Engineer: An aspartate in an acidic loop, gripped by both antibody chains, marks this site on a transcription factor zinc-finger domain-containing protein from Gammaproteobacteria.

The target is: MSCPLCGNTNALEDLSFGGGLRIYCEPCGGFYRISTTLNALADGKAYDTERTRARLKKKRETDKLEDQEPALGAEDKDLLVEPN

The starting Fv, with heavy (HC) and light (LC) chains each numbered sequentially, is: VH: EVQLLESGGGLVQPGGSLRLSCAASGFTLSDYVMSWVRQAPGKGLEWVSSIDDELGNTYYADSVKGRFTISRDNSKNTLYLQMNSLRAEDTAVYYCARHGGRGGYSGSAMRVWGQGTTVTVSS VL: QAVLTQPASLSASPGASASLTCTLRSGISVSQSMIYWYQQKPGSPPQYLLRYFPDSYKQQGSGVPSRFSGSKDASANAGILLISGLQSEDEADYYCMIHGINSIVFGGGTKLTVL

A model of the two together, with the target as the first chain:
């Protein structure tokens, strides 16, 4: 699949996950999640790739949990931009 | 040191009630997804219930829905399982488990387990 | 139809390899499922071993030896726990697990005997 953040065509979705999207994308730093709410808000828009990767990196550095998978939620809608 | 300690197991008659406790130490319980997992004698693991981190959403196996209630008391750093209308098939060792991930119901590993408490439902 | 199916028992010799299978129900693809593995020794609680998302990702549990690894058999729709260089302490019950929508599902478990 194409990564919703950067367009990488080698991204993978974990389809066993039941709470929004769980995506593996190596250029975006590995696994990340998108809430159902943010995914709906993103319809017809694009993510600012550079700002989104930076936010995911910061979330990974702040959260020390063993199964660290940064999540983007409705509070991250500022990352959405108009597509070109 | 991270630890989970279950208590409250015992012998109870069918139709009875029992409340299990899981005391957490070394971490804040409400920061993690927590689960109850049971194991009948000589049988495999069966997930019973989970509670999300600070959001507190609860999830139940079909076999226990309407009879069991998972909850927590953050001031005591303790997880509970209220078991009502108990049946013989509820006889098991009940484990408390901490996941390695945060809530919003995210798939994560059960990384820390207690020693279990035994529930026997018998006449 | 069980969501996850594991053989009840498996035997292998010390020093050999064992492949423990976890077959997913029709309609759930092994290639798009994160599979978790747990070990349980008699009288003890389970321990997390590893998780594996086939072809892309694996994560070892803390202190788990590298001789434990995950893989898949796509033609059988099965996840595999591979244990190489079998040791007597690997004799245990092994459970696979996946997440479902608002649920968690364990396989029935495999008793591994090291003879």
């Amino acid at each position: 699949m194409s990564c919703p953040l950067c367009g990488n065509t080698n991204a993978l979705e974990d389809l066993s996950f039941g709470g929004g999207l769980r995506i593996y994308c190596e250029p975006c730093g590995g696994f990340y999640r998108i809430s159902t709410t943010l995914n709906a808000l993103a319809d017809g828009k694009a993510y600012d790739t550079e700002r989104t990767r930076a936010r995911l990196k910061k979330k990974r550095e702040t959260d020390k949990l063993e199964d660290q998978e940064p999540a983007l939620g409705a509070e991250d809608k500022d990352l959405l931009v108009e597509p070109n | 040191e991270v630890q989970l300690l279950e208590s409250g197991g015992g012998l109870v008659q069918p139709g009875g009630s029992l409340r299990l406790s899981c005391a957490a130490s070394g971490f804040t319980l409400s920061d993690y997804v927590m689960s109850w997992v049971r194991q009948a004698p000589g049988k495999g693991l069966e997930w019973v219930s989970s509670i999300d981190d600070e959001l507190g959403n609860t999830y139940y196996a079909d076999s226990v829905k309407g009879r069991f209630t998972i909850s927590r008391d953050n001031s005591k750093n303790t997880l509970y399982l209220q078991m009502n209308s108990l049946r013989a098939e509820d006889t098991a060792v009940y484990y408390c488990a901490r996941h390695g991930g945060r809530g919003g119901y995210s798939g994560s590993a059960m990384r820390v387990w207690g020693q279990g408490t035994t529930v026997t439902v018998s006449s | 139809q069980a969501v996850l199916t594991q053989p009840a028992s498996l035997s292998a010799s010390p020093g050999a390899s064992a492949s423990l299978t976890c077959t997913l129900r029709s309609g759930i693809s092994v290639s798009q499922s994160m599979i978790y593995w747990y070990q349980q020794k008699p009288g003890s609680p389970p321990q997390y071993l590893l998780r594996y998302f086939p072809d892309s990702y694996k994560q070892q549990g803390s202190g788990v030896p590298s001789r434990f690894s995950g893989s898949k058999d796509a033609s059988a729709n099965a996840g595999i726990l591979l244990i190489s260089g079998l040791q007597s302490e690997d004799e245990a019950d092994y459970y696979c697990m996946i997440h479902g929508i608002n649920s968690i599902v364990f396989g029935g478990g495999t008793k591994l005997t090291v003879l």

How do they meet?

Analyst: All structures and binding effects here come from computation, not measurement. That aspartate is target D67, which pairs with HC R111 and LC R51. Nearby, HC R98 pairs with target E66, and HC R102 with target D63. The LC loops cover target L12, D14 to S16, and F31.

Engineer: What happens with HC R102I and LC M34Y?

Analyst: The pair is predicted to diminish binding sharply. In CDR-H3, isoleucine cannot keep the arginine's salt bridge to target D63. In CDR-L1, tyrosine puts a rigid ring where flexible methionine rests against target F31. No reliable pose emerges, so either could be responsible.

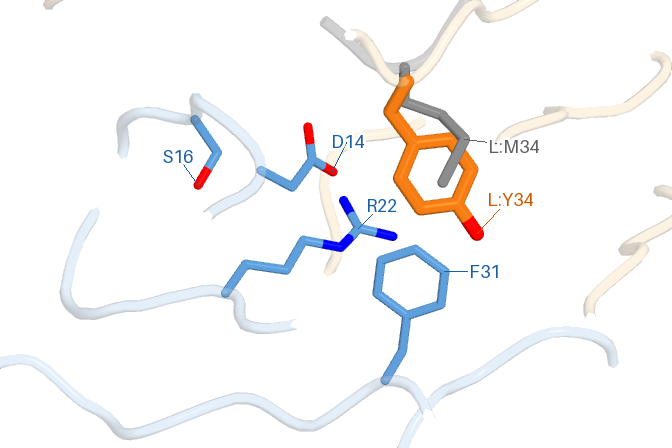
LC M34Y is shown near target D14, S16, R22 and F31, with the old side chain gray, the new one orange and target residues blue. These views use one predicted model apiece and draw its polar contacts as dashes; the text follows the consensus of the predictions, so the two can differ.

Engineer: And LC Q32M, R51Y and F53R?

Analyst: They are computed to be strongly unfavorable. Originally, LC Q32 lies against target L15, framework LC R51 pairs with target D67 and E69, and LC F53 covers target L12, D14 and F31. Arginine may suit that partly hydrophobic patch poorly, but this candidate cannot be placed with confidence.

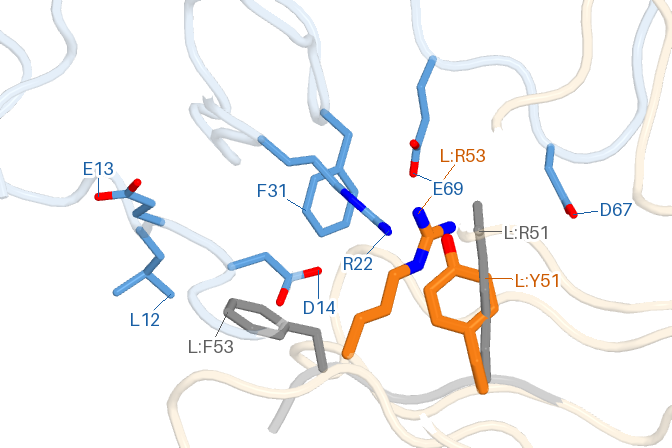
LC F53R and R51Y are overlaid on the earlier pose near target L12, D14, F31, D67 and E69.

Engineer: What about HC L29F with LC I101S?

Analyst: This candidate is expected to help and becomes the current lead. HC position 29, in CDR-H1, has no steady target contact either way, while serine in CDR-L3 gives up packing against target G18. The HC R102 backbone gains a hydrogen bond to target Q68, and LC Q32 loses one to target S16. These contacts don't clearly explain the gain.

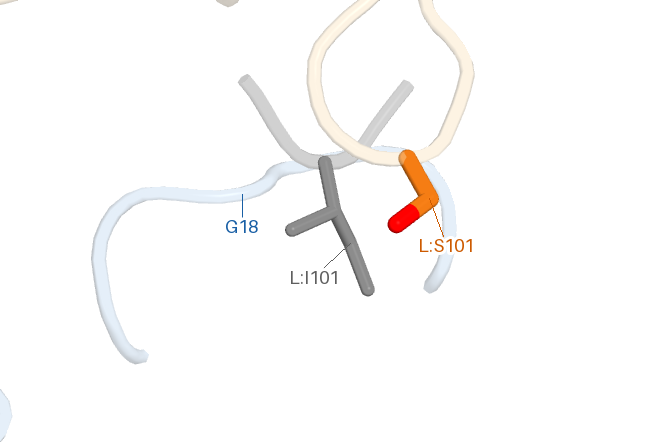
LC I101S is shown with target G18.

Engineer: How do HC Y105H, HC G107Q and LC F53K fare?

Analyst: They are expected to hurt badly. In the current lead, HC Y105 grazes target G18, and the HC G107 backbone bonds to target R22. Glutamine may restrict that loop, while lysine removes the aromatic ring lying against target L12 and F31. Without a dependable pose, both explanations are tentative.

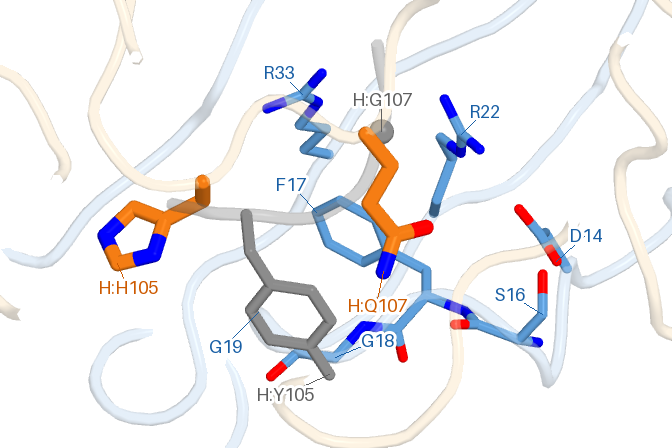
HC Y105H and G107Q are overlaid on the earlier pose near target F17, G18, R22 and R33.

Engineer: What do HC G100L and A109H do?

Analyst: Together they are predicted to diminish binding greatly. Both original CDR-H3 residues hydrogen-bond through their backbones to target D67, and the glycine also to target E66. Larger side chains plausibly prevent that close approach, though the new arrangement is unresolved.

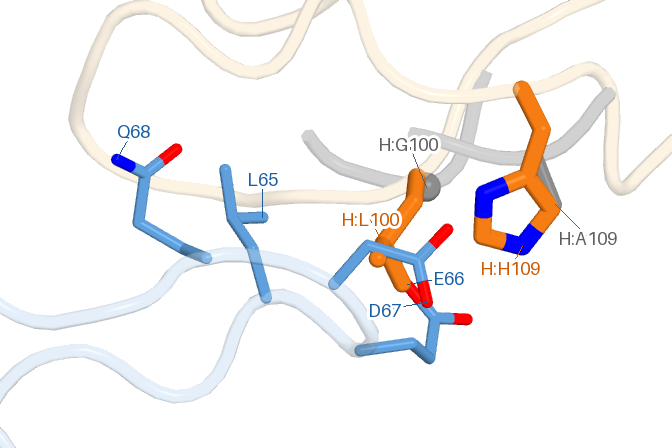
HC G100L and A109H are overlaid on the earlier pose beside target L65 through Q68.

Engineer: And LC Q32N, S33H and S101I?

Analyst: These are predicted to boost binding, and all three enter the current lead. In CDR-L1, asparagine keeps the contacts with target L15 and adds a hydrogen bond to the target E13 backbone. Histidine packs against target L15 and S16 and bonds to the latter, where serine had little reach. The restored isoleucine meets target G18 again, and CDR-L2 gains contacts with target Y24, although HC G107 and LC Q59 lose hydrogen bonds. A closer LC fit may explain the gain, but no mutation is isolated.

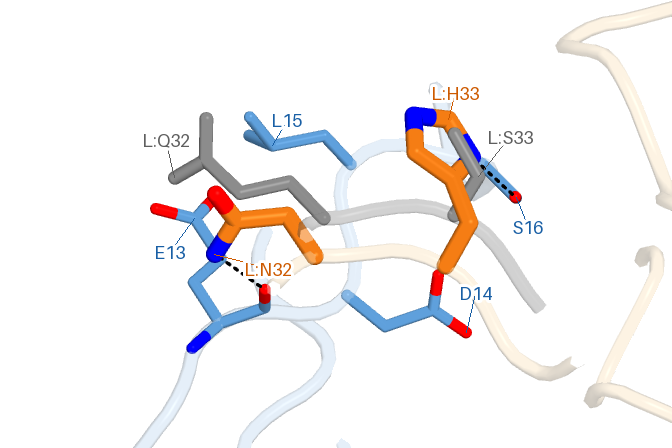
LC Q32N and S33H are shown along target E13 through S16.

Engineer: What about LC H33Y and I101D?

Analyst: The pair is computed to be roughly neutral, so the current lead stays. Tyrosine keeps the packing against target L15 and S16 but loses the hydrogen bond, and aspartate only brushes target G18. This suggests that neither the bond nor the isoleucine is essential.

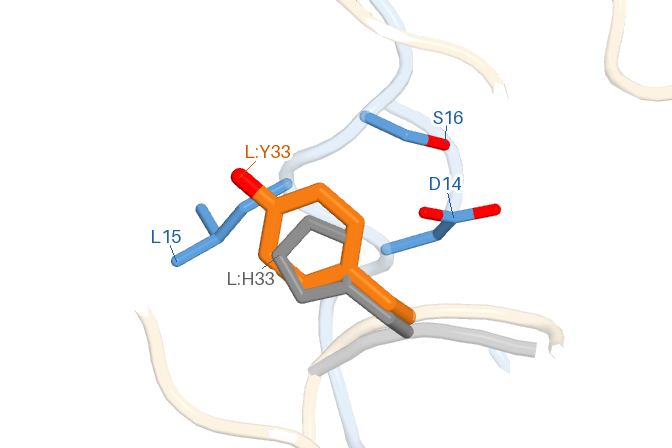
LC H33Y is shown beside target D14, L15 and S16.

Engineer: How does HC G101M with R111N compare?

Analyst: It is computed to be highly unfavorable. Methionine adds packing against target L65 and Q68 that glycine lacks, but asparagine forfeits the salt bridge to target D67. The HC G100 backbone bonds and HC R102 salt bridge also disappear. Extra packing apparently cannot replace that polar network.

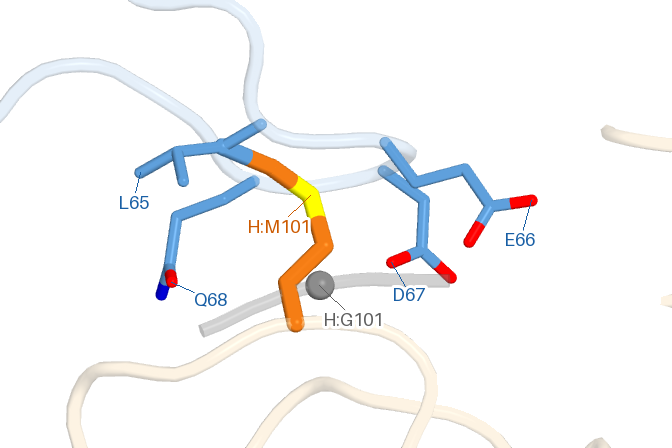
HC G101M is shown with target L65 through Q68.

Engineer: And HC R102L with G107D?

Analyst: Expect this to hurt predicted binding severely. Leucine loses the hold on target D63 and L65, while aspartate, replacing a glycine that skims target R22, pairs with target R33. The binder shifts, gaining HC packing on target F17 but losing the bridge from HC R98 to target E66. The new contacts seem a poor trade for the acidic loop.

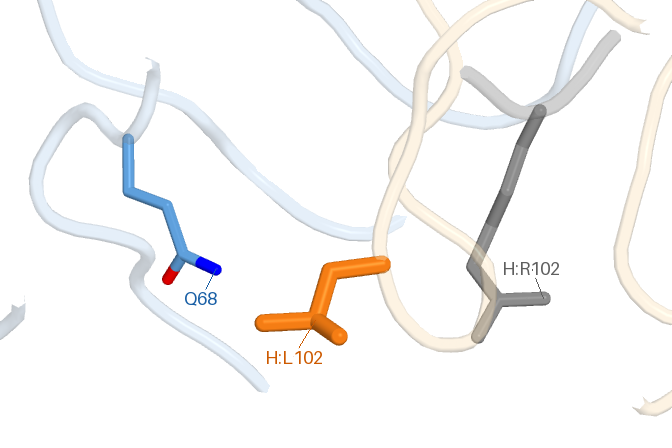
HC R102L is shown near target Q68, with the old binder overlaid on the new pose.

Engineer: What comes of HC S108T and LC H33N?

Analyst: They are predicted to diminish binding. Threonine rests against target D67 as serine does, but asparagine loses histidine's packing on target L15 and S16 and its hydrogen bond. The missing ring is the likelier cause, given that the tyrosine candidate holds level.

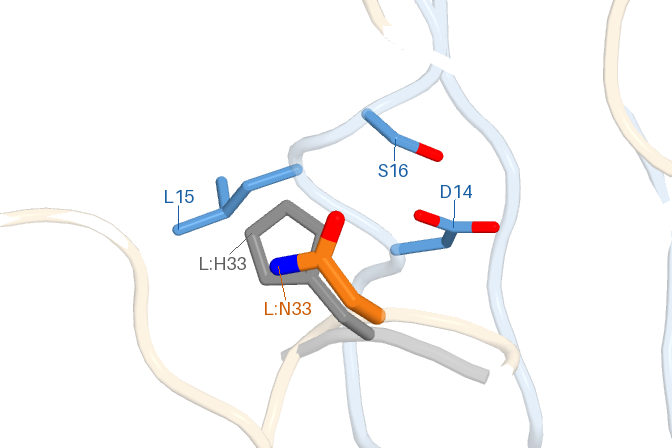
LC H33N is shown beside target D14, L15 and S16.

Engineer: What about HC G101E and G103D?

Analyst: This candidate is computed to be very unfavorable. HC G101 only grazes target L65 and D67, and HC G103 has no steady contact. No trustworthy pose results, but the added acids may repel the acidic loop, or CDR-H3 may need its glycines' flexibility.

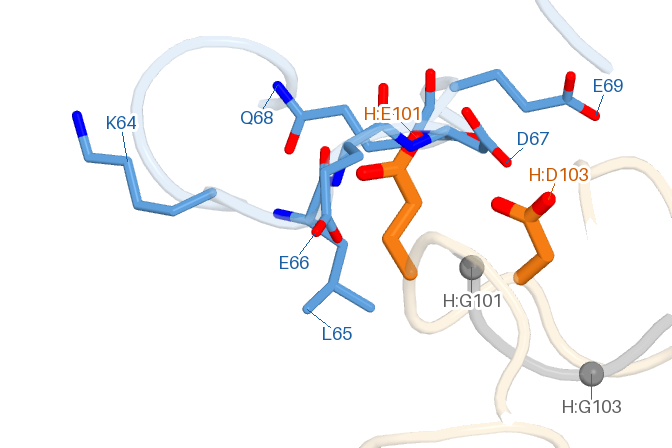
HC G101E and G103D are overlaid on the earlier pose near target K64 through E69.

Engineer: And LC S29N with R51H?

Analyst: The pair is computed to be favorable and joins the current lead. LC position 29, in CDR-L1, makes no steady target contact before or after. Histidine gives up arginine's salt bridge and scarcely reaches target D67, and LC S56 loses a backbone bond to target Y24. The contacts leave this gain unexplained.

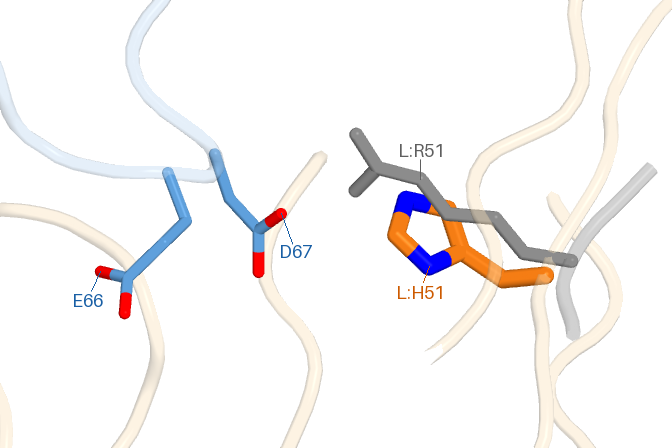
LC R51H is shown with target E66 and D67.

Engineer: How about HC S106E and LC S56T?

Analyst: They are expected to hurt. Replacing a loosely touching CDR-H3 serine, glutamate packs against target F17 and pairs with target R33, but also approaches negatively charged target E69. In CDR-L2, threonine bonds to target E26 instead of Y24. Repulsion or the switched bond may outweigh the new salt bridge.

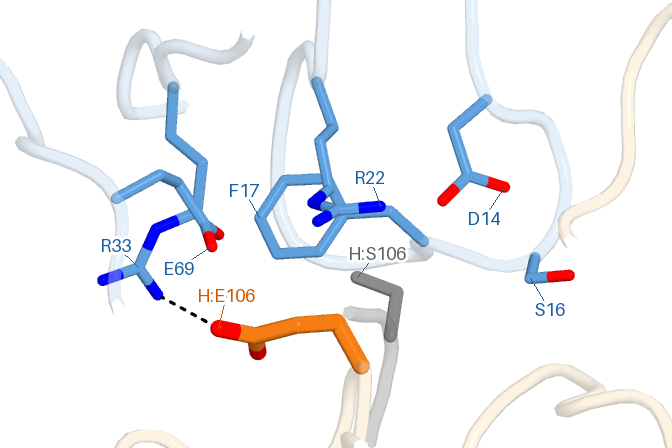
HC S106E is shown among target F17, R22, R33 and E69.

Engineer: What do HC S106T, LC H33S and LC P54L give?

Analyst: The combination is predicted to diminish binding substantially. Threonine remains peripheral, and leucine keeps proline's packing against target Y24. Serine, however, loses histidine's hold on target L15 and S16, and neighboring LC N32 also releases target L15. That hints that the ring supports the surrounding CDR-L1 contacts.

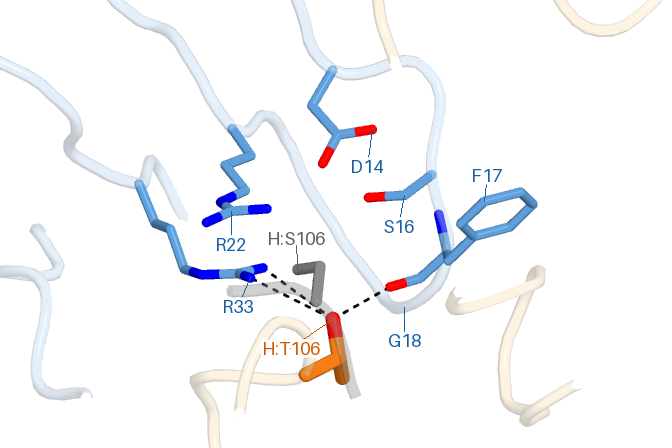
HC S106T is shown near target S16, F17, R22 and R33.

Engineer: And HC R102H with LC H99L?

Analyst: These are expected to hurt greatly. Leucine preserves the CDR-L3 backbone bond to target S16. The new HC histidine still touches target L65 but loses target D63 and Q68, probably because it is shorter than arginine and mostly uncharged. HC R111 also stops packing against target D67.

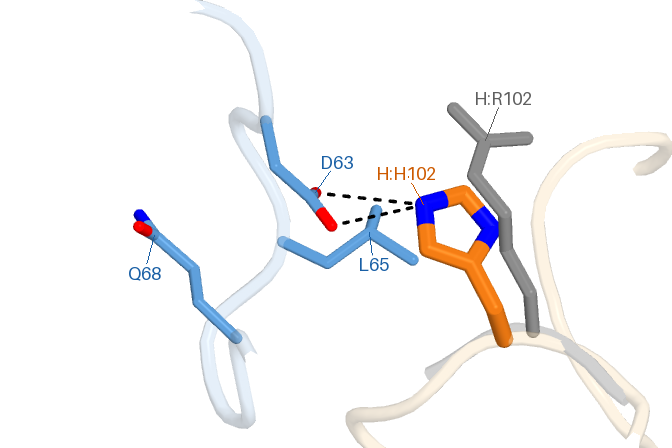
HC R102H is shown with target D63, L65 and Q68.

Engineer: Which design comes out best overall?

Analyst: The one carrying HC L29F and LC S29N, Q32N, S33H and R51H. Together these are predicted to boost binding greatly over the start, with moderate confidence in the modelled interface.

Its sequence is: VH: EVQLLESGGGLVQPGGSLRLSCAASGFTFSDYVMSWVRQAPGKGLEWVSSIDDELGNTYYADSVKGRFTISRDNSKNTLYLQMNSLRAEDTAVYYCARHGGRGGYSGSAMRVWGQGTTVTVSS VL: QAVLTQPASLSASPGASASLTCTLRSGINVSNHMIYWYQQKPGSPPQYLLHYFPDSYKQQGSGVPSRFSGSKDASANAGILLISGLQSEDEADYYCMIHGINSIVFGGGTKLTVL

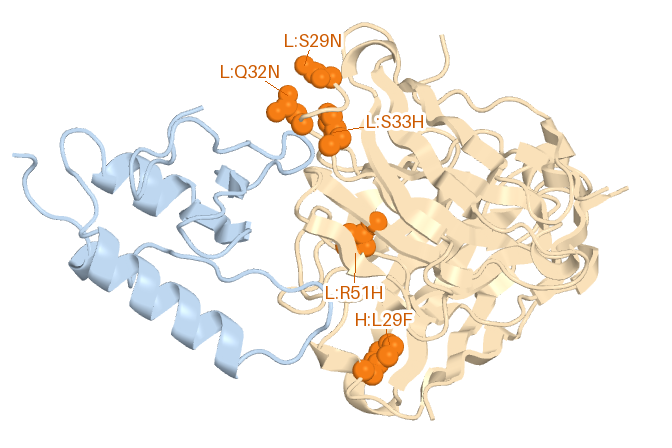
The whole final complex shows the target pale blue and the binder pale orange, with side chains that differ from the start as orange spheres.

Engineer: What does this target want from a binder?

Analyst: The predictions favor arginines at HC 98, 102 and 111, facing target E66, D63 and D67 respectively, with small residues at HC 100 and 109 allowing backbone bonds. On the LC, they favor asparagine at 32 and a ring at 33 along target E13 to S16, plus aromatic LC F53 and Y57 against target Y24 and F31. A salt bridge from LC 51 appears dispensable.

Because the mutations come in groups, these preferences are inferences. The predictions argue against replacing HC R102 or R111, putting bulk or acids in place of CDR-H3 glycines, shrinking LC H33, or placing a positive charge at LC 53.